Interviewer: What is the target, and where does the binder sit?

Designer: It is a DNA-binding MarR family transcriptional regulator from Actinomycetes. A 94-residue minibinder lays its third helix across a mostly helical site on it. All structures and changes in binding here are predicted, not measured.

Interviewer: The target sequence is: MMLRLPHNEVPRKMRYPSGMTDSSHDSLVDQVPRVARALRRRWAGLLQPWELSPHQARALRVVCTHEGSRLSDVAESLRIAPRSATEVVDILEYRGYVERTPHPHDRRATMVVATPKGRDVRAEIDRARQADAESFFAVLSDRERAALGRTLGKLLADD

The starting binder is: SKSEEAEILLEEFKEYIANQEEFKGDPNFEKTADKAIEKIEKLIKEIKEVEKAIEEVGDKDKELLKKLEKHEKYLSNEVKSAIYNFKQTQGGNE

Predicted starting complex, target first:
């Protein structure tokens, strides 16, 4: 993602040297990435009971959301190459979370559908993710959460 | 073979990690990279064990052979998935 701020190439390489101001903990440039990394770390750890990586969990969710999609549609939703979509679907199928079925209107096409087990796992993961997010943000009041959401929305809006 | 392919992928992955100059010395990046490497090394060991079993079974049990080949393919895909997941986060997925 290109940052719109005056740092279009703000720098993935920009780092606060040890000793620079020592107030860098208060810098939004430093704090926002740290919060994002904390959420991603929690997400990856949260998935351990199901032995799924974030990529695999995302793929399962796509299949559950677009039941009956072609493999190419899954690849488009994940924004990955078709071969990569085949590989992750093979993993999910091996685990019993999805299955391939013939396409009802195109004999050359294969549909990917979630199994009952796959749908249950996706639902369990969604509930766990919601509970974890509630826990992560619990240090904020409802007012603070609303204000934070509005502020972040301004930064993500056009201009 | 699948194990040879996976070993090549692991070596390329180690080179990718070494070339991430912006994360040099970052203990969280290094810890995450070490975990990914360990996972891939374990998967490669399992692939080698499955390959040995496939060779031993040969044509003697077609049903078992199919199960072993499916398991080998699964393990090979897990290697690729581990690399993809790490790169998707740029190793900073902490």
């Amino acid at each position: 993602m290109m940052l719109r701020l005056p740092h279009n190439e703000v720098p993935r390489k920009m780092r606060y040297p040890s000793g620079m101001t020592d107030s860098s903990h208060d810098s939004l440039v430093d704090q926002v990435p740290r919060v994002a990394r904390a959420l991603r770390r929690r997400w990856a750890g949260l998935l351990q009971p199901w032995e799924l990586s974030p990529h695999q969990a995302r793929a399962l969710r796509v299949v559950c959301t677009h039941e009956g999609s072609r493999l190419s549609d899954v690849a488009e939703s994940l924004r990955i190459a078709p071969r990569s979509a085949t590989e992750v679907v093979d993993i999910l199928e091996y685990r019993g979370y999805v299955e391939r079925t013939p396409h009802p209107h195109d004999r050359r096409a294969t549909m990917v559908v979630a199994t009952p087990k796959g749908r249950d796992v996706r639902a369990e993961i969604d509930r766990a993710r919601q509970a974890d997010a509630e826990s992560f943000f619990a240090v904020l009041s409802d007012r603070e959460r609303a204000a934070l959401g509005r502020t972040l929305g301004k930064l993500l809006a056009d201009d | 073979s699948k194990s040879e392919e996976a070993e090549i992928l692991l070596e390329e992955f180690k080179e990718y990690i070494a070339n991430q100059e912006e994360f040099k010395g970052d203990p969280n990046f290094e810890k995450t990279a070490d975990k990914a490497i360990e996972k891939i090394e374990k998967l490669i060991k399992e692939i080698k064990e499955v390959e040995k079993a496939i060779e031993e079974v040969g044509d003697k049990d077609k049903e078992l052979l199919k199960k072993l080949e499916k398991h080998e393919k699964y393990l090979s895909n897990e290697v690729k998935s581990a690399i993809y997941n790490f790169k998707q986060t740029q190793g900073g997925n902490e």

Binder loop residues Glu22 and Lys24 make no steady target contact. How does p.Glu22Asp/p.Lys24Glu alter the interaction?

Designer: The predicted interaction is greatly diminished, so the start remains the current lead. The variant cannot be placed reliably on the target, and the contacts don't explain why.

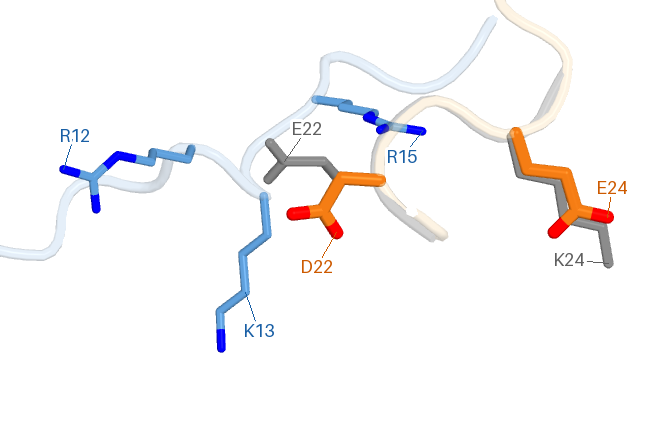
The p.Glu22Asp/p.Lys24Glu design is overlaid on the earlier pose, with old side chains gray, new ones orange, and target Arg12, Lys13 and Arg15 blue. These views use one predicted model apiece and draw its polar contacts as dashes; the text follows the consensus of the predictions, so the two can differ.

Interviewer: Binder Asn85, in helix 3, rests against target Ser53 and Pro54. Does binding get worse or better with p.Asn85Asp?

Designer: Better, the prediction says, and this becomes the current lead. Aspartate hydrogen-bonds to target Ser53 and the backbone of His55. Its negative charge probably suits the start of that target helix, where backbone NH groups need partners.

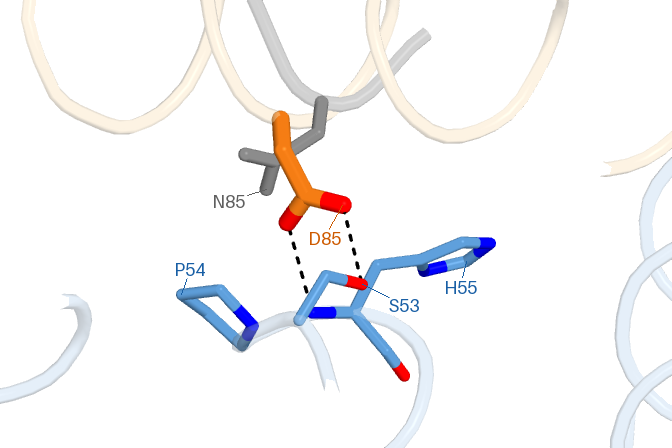
The p.Asn85Asp replacement appears with target Ser53, Pro54 and His55.

Interviewer: In the same binder helix, Tyr74 lies against target Ile91 and Tyr94 and hydrogen-bonds to Arg95, while binder Gln90 grazes target Arg37 and Arg41. Say whether p.Tyr74Met/p.Gln90Asp raises binding.

Designer: It doesn't; it lowers predicted binding sharply. The binder shifts, and its Met74 touches only target Tyr94, although its Asp90 forms a salt bridge with target Arg41. Losing the ring may matter, but neither replacement is isolated.

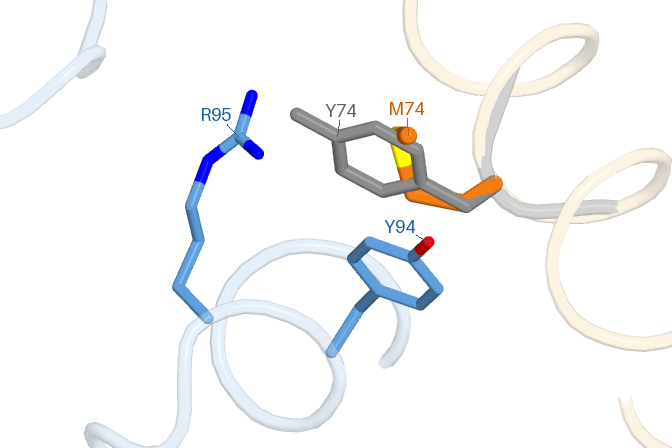
The p.Tyr74Met replacement is drawn in the new pose with target Tyr94 and Arg95.

Interviewer: Binder Glu78, mid-helix, hydrogen-bonds to target Gln56, touches Ile91 and pairs with Arg95. Is binding better after p.Glu78Phe/p.Gln90Asp, or not?

Designer: Not. It's predicted to be far worse. The binder moves, and phenylalanine contacts only target Gln56. Lost polar bonds are a plausible cause, but binder Asp90, again paired with target Arg41, could contribute in both designs.

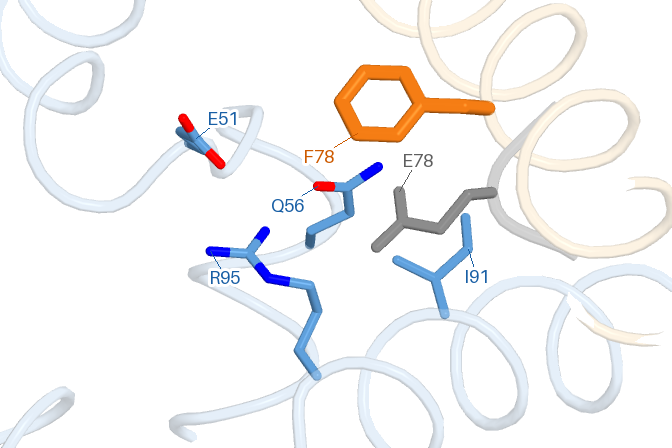
The p.Glu78Phe replacement appears with target Glu51, Gln56, Ile91 and Arg95.

Interviewer: Binder Thr89, late in helix 3, sits against target Arg40 and Arg41. With p.Thr89Leu, does the binder become less sticky?

Designer: No, it is modelled as stickier, and the current lead now carries Asp85 and Leu89. Leucine meets the same arginines, and its larger hydrophobic side chain probably covers their carbon stems better.

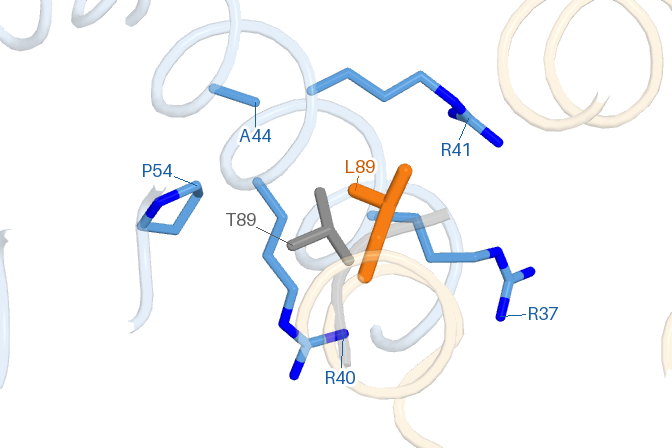
The p.Thr89Leu replacement is shown with target Arg37, Arg40, Arg41, Ala44 and Pro54.

Interviewer: Binder Lys80, in helix 3, forms a salt bridge with target Glu87. What does p.Lys80Tyr do to the interaction?

Designer: The computed interaction is much diminished. Tyrosine finds no lasting partner and the binder repositions, suggesting that the charge pair helps hold the helix in place.

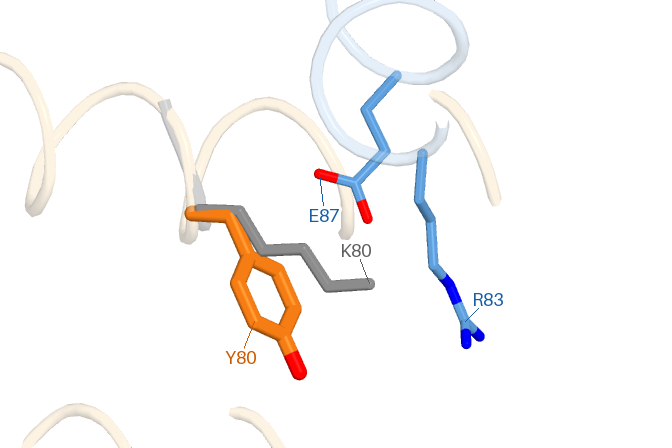
The p.Lys80Tyr replacement appears with target Arg83 and Glu87.

Interviewer: Binder Thr32, in helix 2, brushes target Arg41, and binder His71, in helix 3, touches and hydrogen-bonds to target Tyr94. Is binding worse or better with p.Thr32Asp/p.His71Tyr?

Designer: Most likely better, by prediction, and both join the current lead. Binder Asp32 makes a salt bridge with target Arg41, while binder Tyr71 leans on target Tyr94 without the hydrogen bond. The charge pair may give helix 2 an anchor, but either replacement could account for the gain.

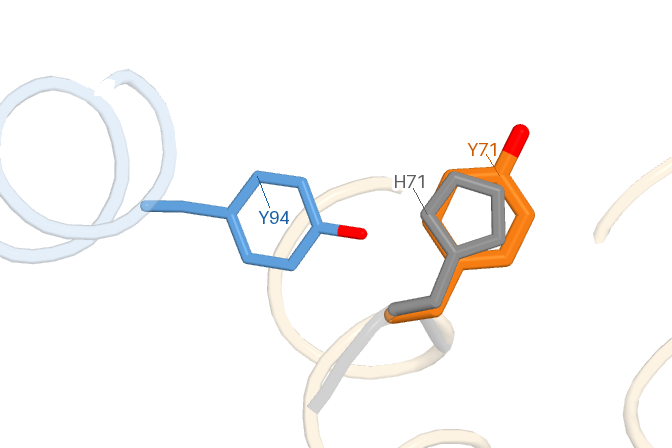
The p.His71Tyr replacement is shown beside target Tyr94.

Interviewer: Take that binder Asp32, paired with target Arg41. Does p.Asp32Pro raise binding?

Designer: It doesn't; predicted binding falls steeply. The salt bridge disappears, as does the contact of binder Phe23 with target Arg37. Proline has neither a charge nor a backbone NH, so it may also distort helix 2.

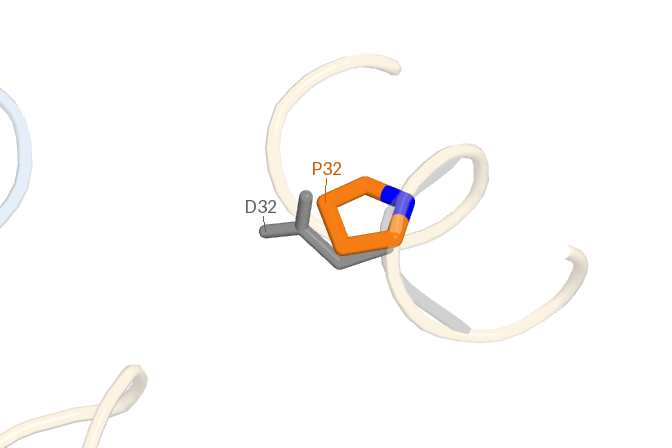
The p.Asp32Pro replacement is drawn with the old binder overlaid on the new pose.

Interviewer: Binder Tyr71 rests on target Tyr94. Is binding better after p.Tyr71Phe?

Designer: Not better; essentially unchanged in the prediction, so the current lead keeps tyrosine. Phenylalanine makes the same contact, which suggests the hydroxyl adds little.

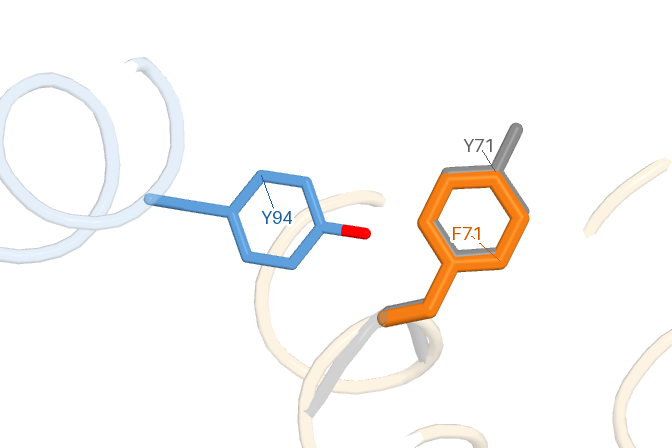
The p.Tyr71Phe replacement appears in the new pose with target Tyr94.

Interviewer: Binder Lys80 still pairs with target Glu87. Does p.Lys80Arg make the binder less sticky?

Designer: No, it is expected to be about equally sticky, and lysine stays. Arginine preserves the salt bridge that tyrosine loses, so positive charge seems to matter more than exact shape.

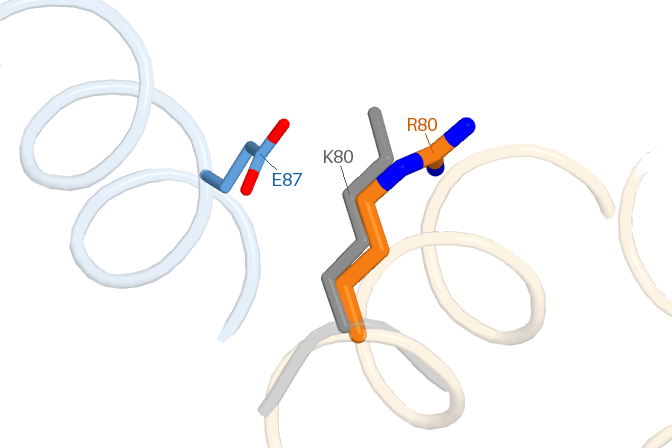
The p.Lys80Arg replacement is shown beside target Glu87.

Interviewer: In the current lead, Glu78 hydrogen-bonds to target Gln56 and touches Ile91. State how p.Glu78Arg alters the interaction.

Designer: The modelled interaction is strongly diminished. Arginine only skims target Glu51 and Ile91, and binder Ser81 and Asp85 each lose a hydrogen bond. Like phenylalanine, it is bulky and cannot accept a hydrogen bond from target Gln56, which may explain the drop. Nearby target Arg95 may also repel it.

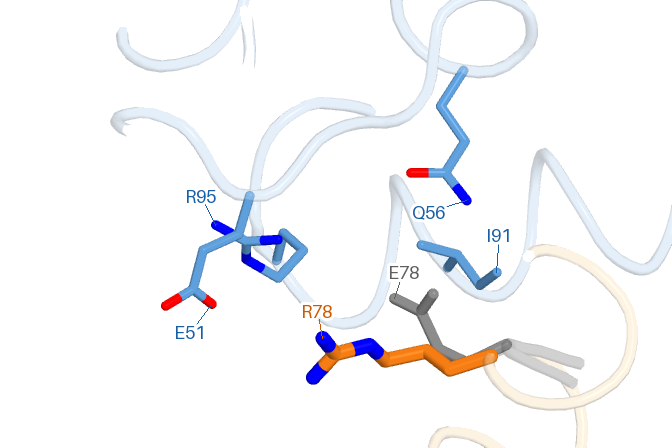
The p.Glu78Arg replacement appears with target Glu51, Gln56, Ile91 and Arg95.

Interviewer: Binder Asp85 hydrogen-bonds to target Ser53 and the His55 backbone. Does p.Asp85Ser make binding worse or better?

Designer: Far worse, according to the prediction. Serine keeps the bond to target Ser53 but loses His55, and the binder settles differently. A short, neutral side chain probably cannot serve both partners.

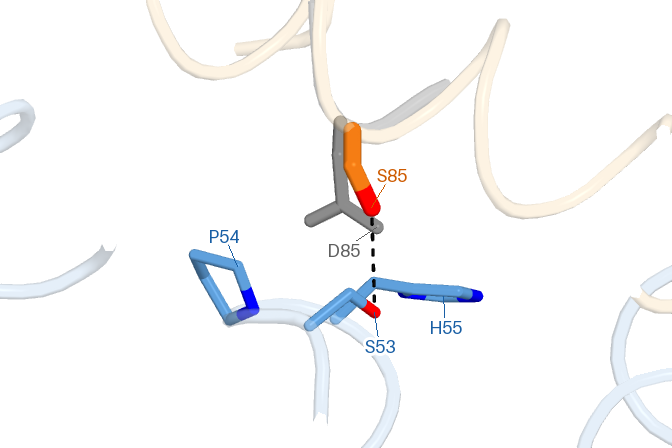
The p.Asp85Ser replacement is drawn with target Ser53, Pro54 and His55.

Interviewer: Binder Ala18, in helix 1, has no consistent target contact. Say whether p.Ala18Glu raises binding.

Designer: It doesn't; computed binding is about flat, and alanine stays. Glutamate finds no partner either, presumably because this position lies outside the interface.

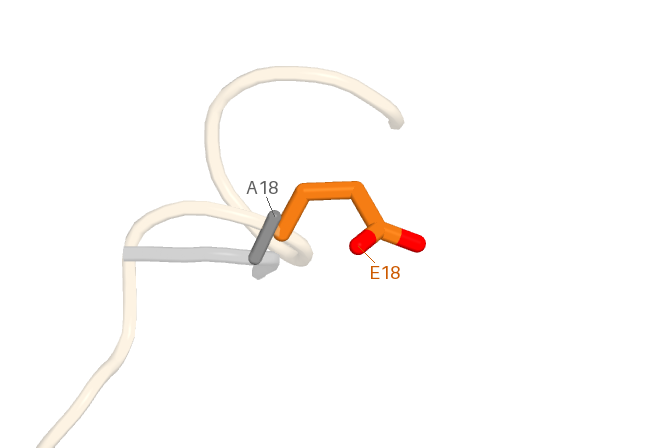
The p.Ala18Glu replacement is shown with no target residue close enough to draw.

Interviewer: Binder Glu5, in helix 1, has no steady target partner, while binder Ser81, in helix 3, hydrogen-bonds to target Ser53 and Gln56. Is binding better after p.Glu5Lys/p.Ser81Gln, or not?

Designer: Not. This design is predicted to be much worse. Glutamine gives up both bonds and lies against target Ile91, while the lysine stays out of contact. Glutamine may be too long for this polar spot, though the two replacements cannot be separated.

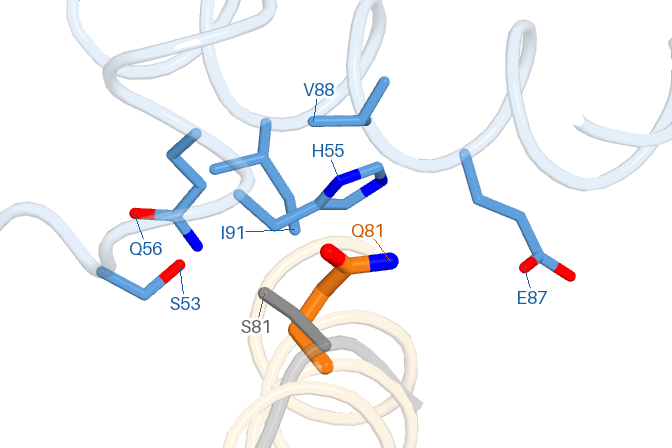
The p.Ser81Gln replacement appears with target Ser53, His55, Gln56, Glu87, Val88 and Ile91.

Interviewer: Return to binder Asp85, bonded to target Ser53 and the His55 backbone. With p.Asp85Tyr, does the binder become less sticky?

Designer: Yes, far less sticky, as modelled. The ring touches target Ala44, Ser53 and Pro54 but makes neither hydrogen bond. New contacts elsewhere, including some to target Arg95, apparently don't compensate for the missing carboxylate.

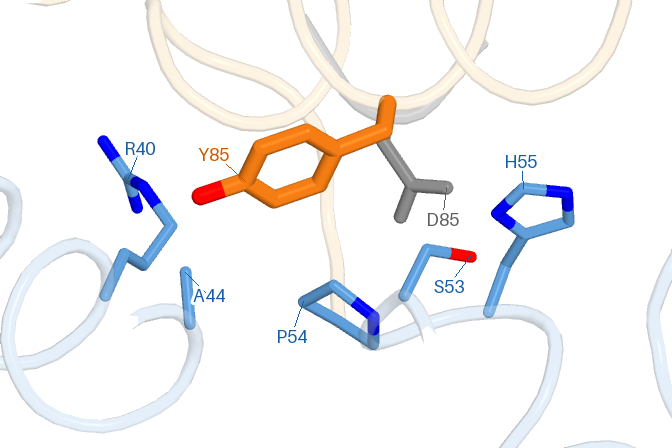
The p.Asp85Tyr replacement is shown with target Arg40, Ala44, Ser53, Pro54 and His55.

Interviewer: Binder Gly91, in the loop after helix 3, just reaches target Arg40. How does p.Gly91Glu alter the interaction?

Designer: It leaves the predicted interaction roughly unaltered, so glycine stays. The binder shifts, but glutamate still only grazes target Arg40. This tail may be too mobile to hold a salt bridge.

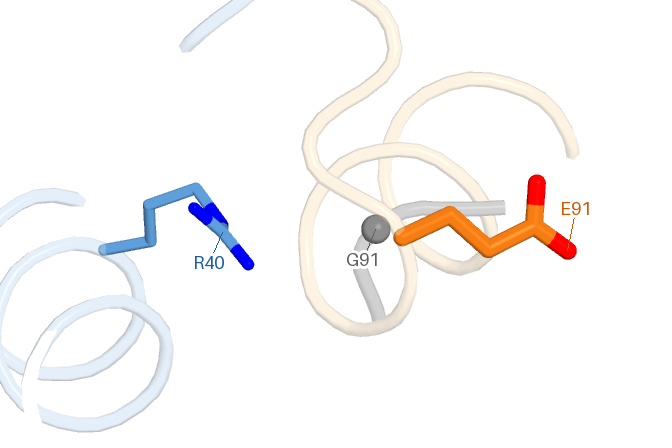
The p.Gly91Glu replacement appears beside target Arg40.

Interviewer: Which design comes out best overall?

Designer: The one carrying p.Thr32Asp/p.His71Tyr/p.Asn85Asp/p.Thr89Leu. It is predicted to bind far better than the start, with a confidently modelled interface. Its sequence is: SKSEEAEILLEEFKEYIANQEEFKGDPNFEKDADKAIEKIEKLIKEIKEVEKAIEEVGDKDKELLKKLEKYEKYLSNEVKSAIYDFKQLQGGNE

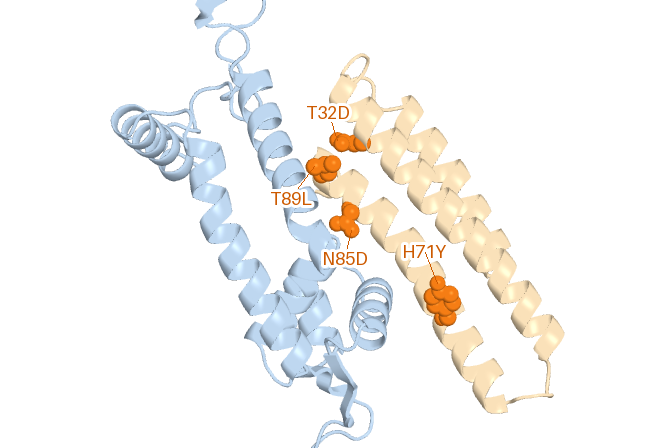
The whole final complex shows the target in pale blue, the binder in pale orange, and side chains that differ from the start as orange spheres.

Interviewer: What does this target want from a binder?

Designer: The predictions favor a polar center on binder helix 3: Asp85 against target Ser53 and the His55 backbone, a small Ser81 bonding to target Ser53 and Gln56, and Glu78 also reaching target Gln56. Beside them, either lysine or arginine at binder position 80 pairs with target Glu87.

At one end, they favor binder Leu89 against target Arg40 and Arg41. At the other, the best design sets Tyr74 and Tyr71 against target Tyr94, with phenylalanine about as good at 71. Binder Asp32, facing target Arg41, is favored together with Tyr71. Support for binder Tyr74 and Ser81 likewise comes from paired replacements.

On the binder, the predictions argue against arginine at 78, tyrosine at 80, serine or tyrosine at 85, and proline at 32. Less certainly, they disfavor methionine at 74, phenylalanine at 78, glutamine at 81, aspartate at 90, and the loop replacements at 22 and 24. Adding a negative charge without a steady partner, as at 18 or 91, brings no predicted gain.